# Minibinder replacements against FabZ

The target is the 3-hydroxyacyl-[acyl-carrier-protein] dehydratase FabZ from Gammaproteobacteria.

Target sequence: MSQFNQNNKQIDVMGIRKILPHRYPFALLDKIVDWSVEDRTIVAQKNVTINEDFFNGHFPDFPVMPGVLIVEAMAQATAILGELMAETLFAHVVEKAGGGRRTFMLAGIDKVRVKRPVVPGDVLVIESRMVKQKNIICTAESVAKVDGQIVCSAELMAAYKDY

Starting minibinder sequence: GDEELEEYLEESAEAMLELYRWQREELKDLLESNPPYAGTPLFKELVRYKRKDIRWIYEEYRGLREELRRVRERLRRS

All structures and binding effects described here are computed predictions, not experimental measurements.

## L19Y

What happens when L19, in the binder's first helix, becomes tyrosine?

Result: Predicted binding is reduced relative to the starting design, which serves as the baseline. L19 rests against a nonpolar patch formed by target A107, I137 and M157, whereas the tyrosine mutant cannot be placed reliably on the target. A rigid ring with a polar tip may be a poor fit for this patch.

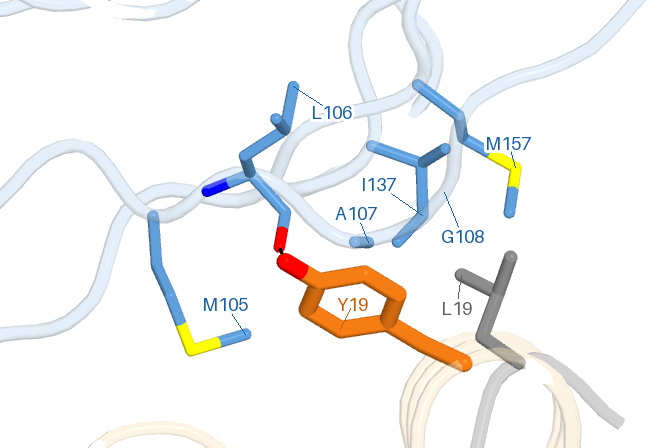
L19Y near target A107, I137 and M157, with the old side chain in gray, the new one in orange and target residues in blue. Throughout, dashed lines are the polar contacts of just the one model drawn; only those that persist from model to model count as bonds in the text.

## E45W

How does the design respond to tryptophan at E45, in the binder's second helix?

Result: The mutant underperforms in silico. Tryptophan touches target P25 and F26, just as glutamate does, while binder L19 loses contact with target I137. The larger side chain finds no new partner and may shift the binder slightly.

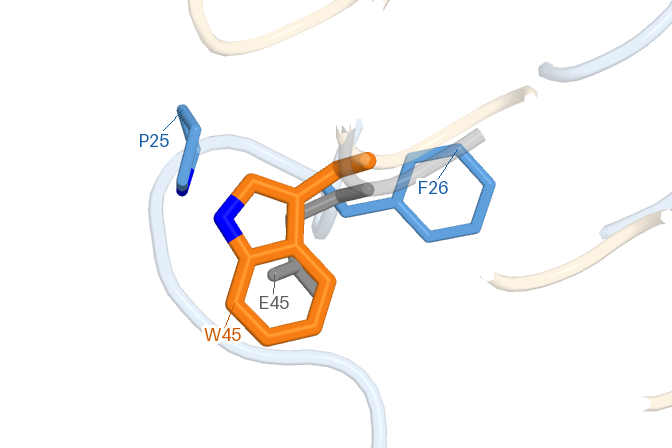
E45W beside target P25 and F26.

## L46F

Does it matter whether position 46 in the second helix holds leucine or phenylalanine?

Result: Predicted binding is essentially unchanged, and the baseline keeps leucine. Both side chains lie against target F26, V68 and E72. Elsewhere, binder W56 picks up target A159 while binder I57 lets go of target M105. The site appears to accept either hydrophobic shape.

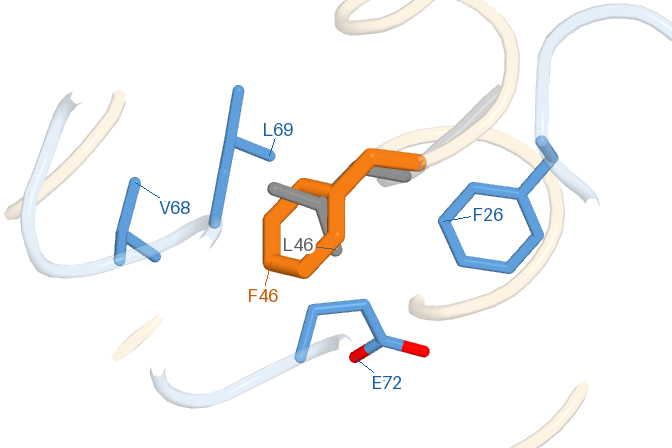
L46F with target F26, V68, L69 and E72.

## E45F

What does phenylalanine do in place of binder E45?

Result: Computed binding goes down. The ring meets the same target residues, P25 and F26, but other contacts rearrange. Binder Y37 loses target F54, and binder L42 trades target P25 for F26. New contacts of binder P36 with target F59, and of binder E60 with target K161 through a salt bridge, do not appear to compensate. Since tryptophan also underperforms, position 45 seems to suit a flexible, polar side chain better than an aromatic one.

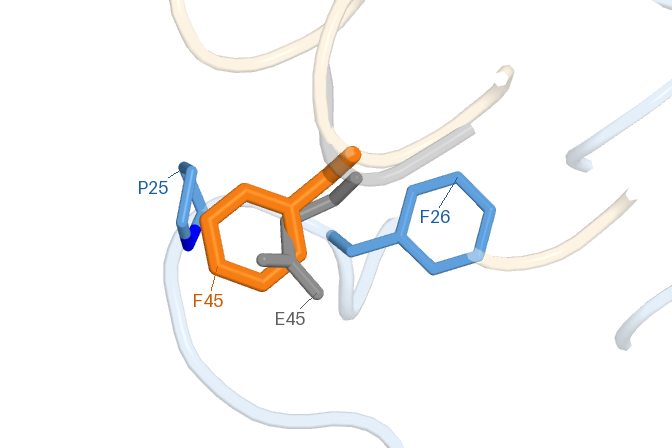
E45F next to target P25 and F26.

## E26F

What is the effect of exchanging E26, in the binder's first helix, for phenylalanine?

Result: Predicted binding is improved, and this mutant becomes the baseline. The glutamate has no consistent partner on the target, and the phenylalanine only grazes target V68. Binder I57 also loses contact with target M105. Replacing a charge near a nonpolar surface could be favorable, but these contacts do little to explain the gain.

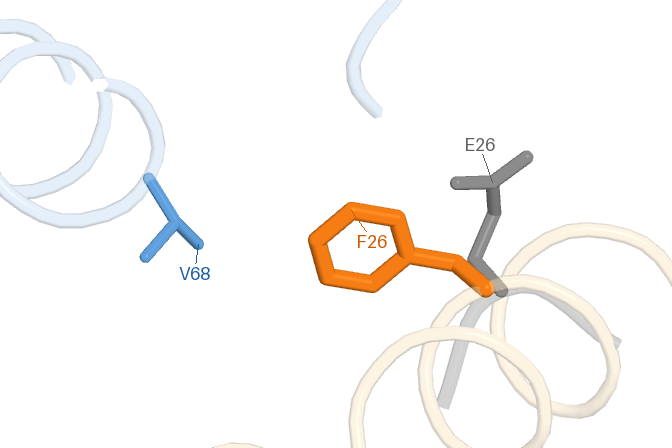
E26F and target V68.

## P36L

How does leucine compare with P36, in the loop between the binder's helices?

Result: The modelled interaction gets much weaker. In the baseline, P36 sits against target G57 and H58; with leucine, the binder's placement becomes uncertain. Proline restricts the backbone, so it may hold the loop in a shape that presents both itself and neighboring Y37 to the target.

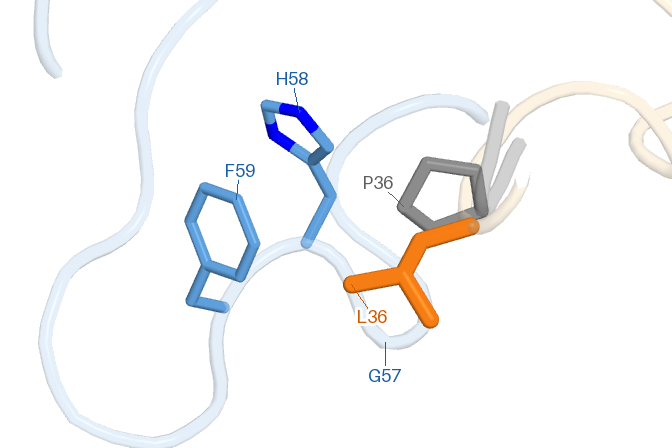
P36L alongside target G57, H58 and F59.

## Q23M

What follows from placing methionine at Q23 in the binder's first helix?

Result: Computed binding stays about level, so the replacement is not carried forward. Q23 forms a hydrogen bond with the backbone of target A107 and touches A107 and G108. Methionine keeps only the packing against A107. Meanwhile, binder W22 reaches target G108 and binder K50 forms a salt bridge with target E72, which may offset the lost hydrogen bond.

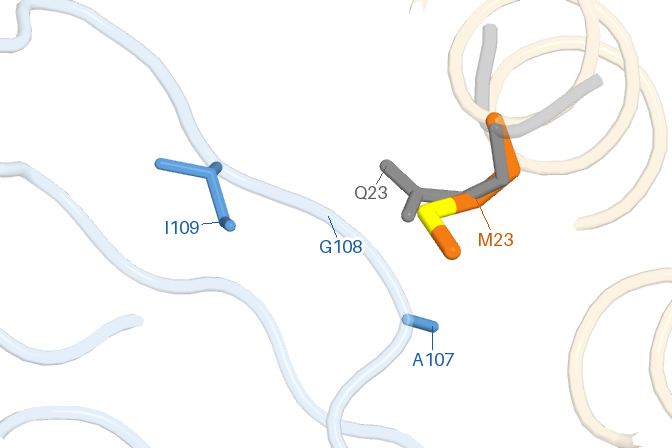
Q23M near target A107, G108 and I109.

## L42Q

How does the design fare with glutamine at L42, near the start of the binder's second helix?

Result: Predicted binding is sharply reduced. L42 nestles among target L28, F54 and L69, and its backbone forms a hydrogen bond with target D53. Glutamine retains F54 and touches P25, bonding to that residue's backbone, but loses L28, L69 and the D53 bond. Binder P41 gains target P25, while binder L19 loses target I137. The long polar side chain probably fits this partly hydrophobic site too poorly for its new bond to pay off.

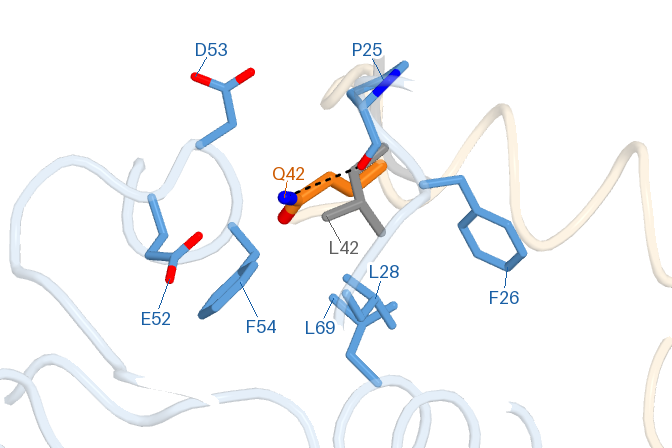
L42Q among target P25, L28, D53, F54 and L69.

## L64V

What changes when L64, in the binder's second helix, is shortened to valine?

Result: The replacement is expected to hurt. Leucine makes only glancing contact with target I136, and valine makes no lasting contact at all. So small a loss hardly explains the outcome; valine's lower preference for helices may contribute.

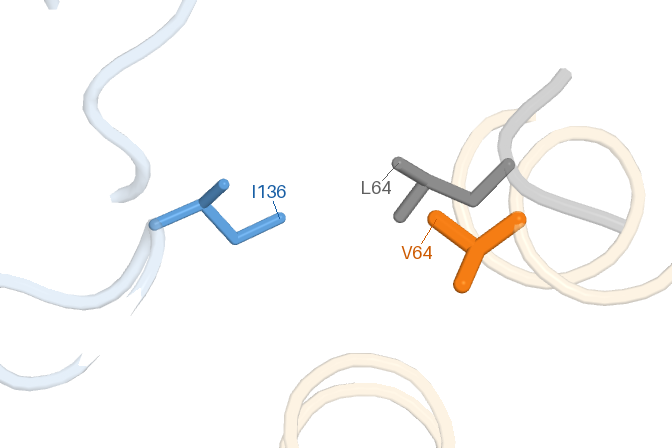
L64V and target I136.

## I57F

How does phenylalanine perform at I57 in the binder's second helix?

Result: The modelled interaction gets weaker. Both side chains touch target A107, so the ring adds bulk without adding a partner. Nearby, target G108 loses contact with binder Q23 and gains it with binder W22. Crowding around A107 is possible, though the contacts give no clear cause.

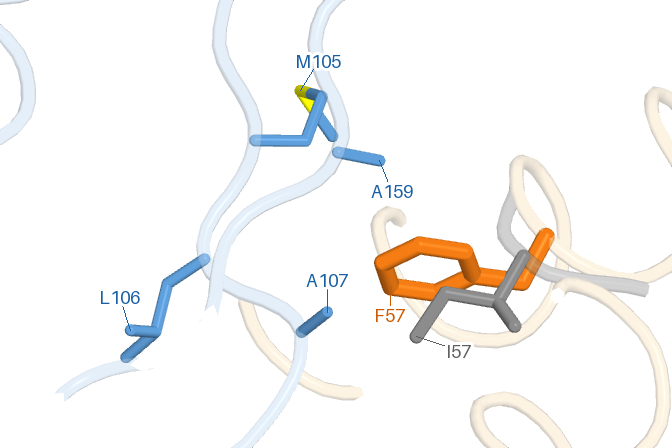
I57F with target M105, L106, A107 and A159.

## Y8F

What difference does removing the hydroxyl of Y8, in the binder's first helix, make?

Result: Predicted binding is about the same, and tyrosine stays in the baseline. Y8 leans on target N135, while phenylalanine touches both N135 and I136. The hydroxyl appears dispensable, and the added contact brings no evident benefit.

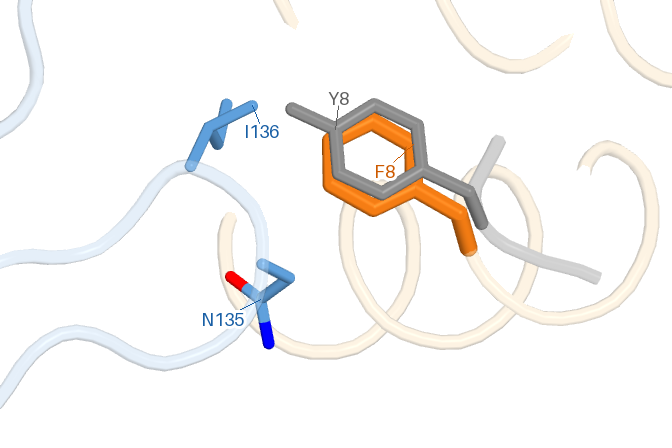
Y8F beside target N135 and I136.

## M16G

What happens when M16, in the binder's first helix, becomes glycine?

Result: Computed binding goes down steeply. Methionine spans target I136 and A159, and glycine holds on to neither. Binder S12 loses target I136 as well, although binder E11 gains a salt bridge with target K134 and binder W22 reaches target G108. Removing the side chain likely leaves a hydrophobic gap, and glycine may also loosen the helix.

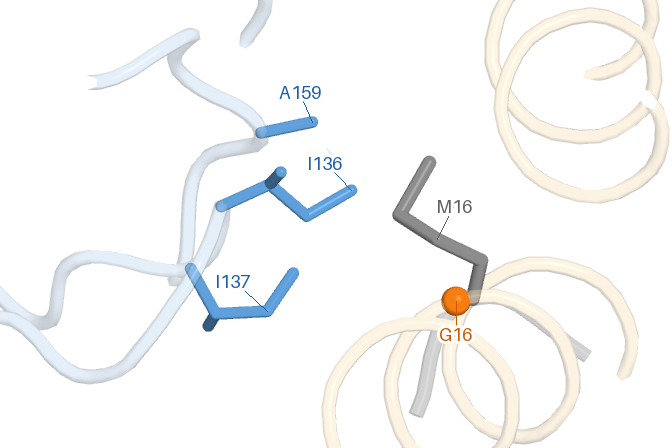
M16G near target I136, I137 and A159.

## M16S

And how does serine do in place of binder M16?

Result: This mutant underperforms the baseline in silico, though less severely than the glycine version. Serine only brushes target I136 and does not reach A159, and binder I57 loses target A107. Together, the two replacements suggest that position 16 needs a side chain with methionine's nonpolar reach.

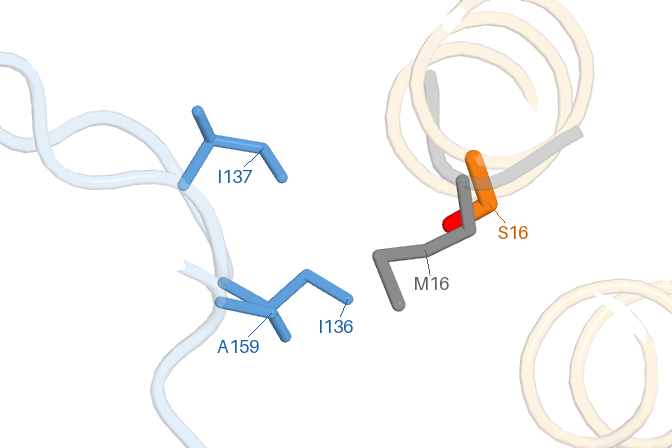
M16S with target I136, I137 and A159.

## E11Y

What does tyrosine do at E11 in the binder's first helix?

Result: Predicted binding is greatly reduced. E11 forms a hydrogen bond with target N135, whereas tyrosine lies against target K134 instead. Binder F26 settles onto target V68, but binder S12 and M16 lose target I136, and binder L19 loses target I137. This pattern suggests that the ring displaces the first helix from its hydrophobic footing.

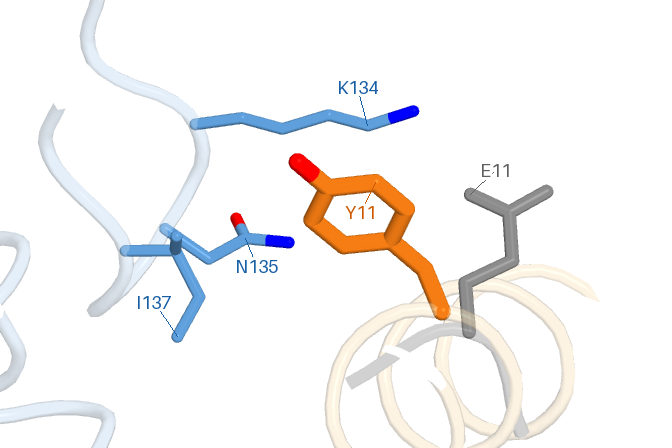
E11Y next to target K134, N135 and I137.

## Y37H

How does histidine compare with Y37 in the binder's loop?

Result: The replacement is expected to hurt badly. Y37 fits among target F54, H58, P66 and V68, while the histidine mutant yields no dependable binding arrangement. The smaller, more polar ring probably cannot fill this largely nonpolar site, which points to Y37 as an anchor.

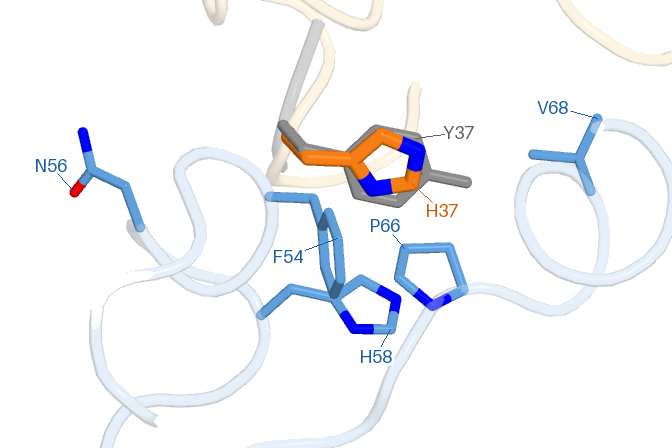
Y37H among target F54, N56, H58, P66 and V68.

## W22K

What is the effect of lysine at W22 in the binder's first helix?

Result: The mutant outperforms the baseline in silico and takes its place, carrying E26F+W22K. In the preceding baseline, tryptophan only skims target I109. Lysine forms a salt bridge with target D110. The gain plausibly comes from exchanging an underused ring for a charge that complements the target.

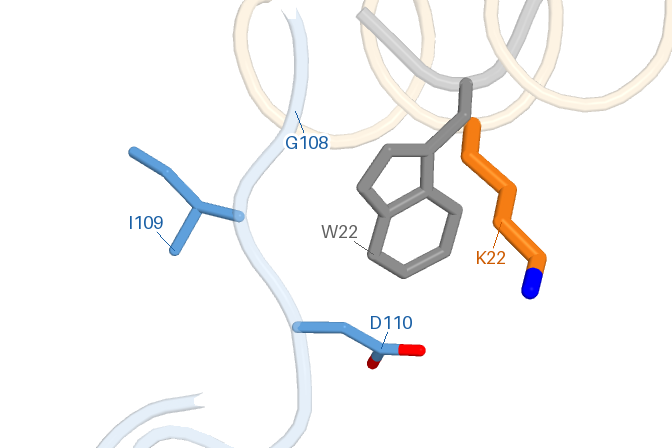
W22K near target G108, I109 and D110.

## L42T

What happens when binder L42 becomes threonine?

Result: The modelled interaction gets stronger, and the replacement joins the baseline. Threonine gives up leucine's contacts with target F26 and L28, but keeps F54, L69 and the backbone hydrogen bond to D53. It adds hydrogen bonds to target D53 and the backbone of target P25, and binder S12 gains one to the backbone of target I136.

Glutamine also bonds to P25, so that bond alone is unlikely to explain the gain. Threonine's advantage seems to be a compact shape that supplies a hydroxyl while preserving the contacts with D53 and L69.

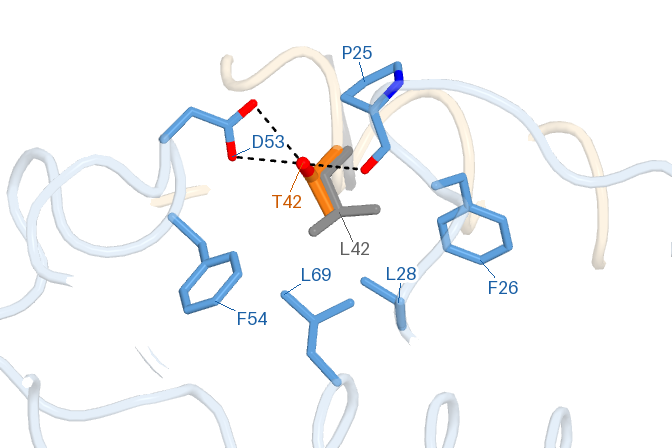
L42T with target P25, F26, L28, D53, F54 and L69.

## The resulting design

The best design is E26F+W22K+L42T. Its predicted binding is greatly improved over the start, and its interface is modelled with confidence.

Final minibinder sequence: GDEELEEYLEESAEAMLELYRKQREFLKDLLESNPPYAGTPTFKELVRYKRKDIRWIYEEYRGLREELRRVRERLRRS

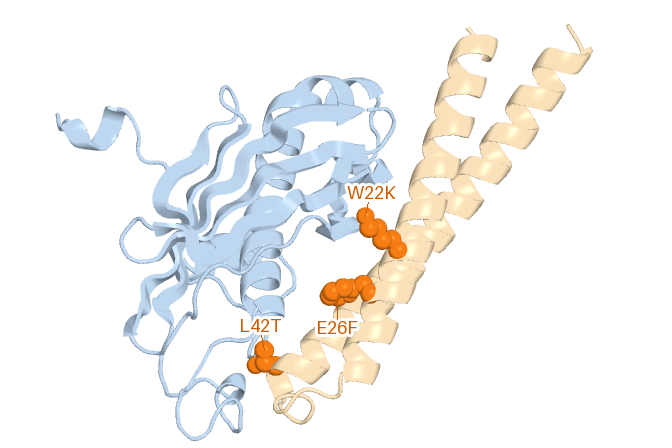
The whole final complex, with the target in pale blue, the binder in pale orange and side chains that differ from the start as orange spheres.

## What the predictions favor for FabZ

Along the binder's first helix, the predictions favor flexible hydrophobic side chains: M16 against target I136 and A159, and L19 against target A107, I137 and M157. In the loop, they favor proline at 36 beside target H58, and the large ring of Y37 against target F54, H58, P66 and V68.

In the second helix, position 42 does best with threonine, which combines hydrogen bonds to target P25 and D53 with packing against F54 and L69. Position 46 accepts leucine or phenylalanine. Binder Y49 covers target H22 and F26, and binder W56 covers target M105, A159 and K161, though neither is tested by replacement.

Lysine at binder position 22 and phenylalanine at 26 are also favored, but neither is among the final model's main contacts, so their roles are less certain. Binder E11 is likewise preferred to tyrosine, although its hydrogen bond does not appear in that model.

The replacements to avoid, according to the predictions, are tyrosine at 11 or 19, glycine or serine at 16, leucine at 36, histidine at 37, glutamine at 42, aromatic rings at 45, phenylalanine at 57 and valine at 64.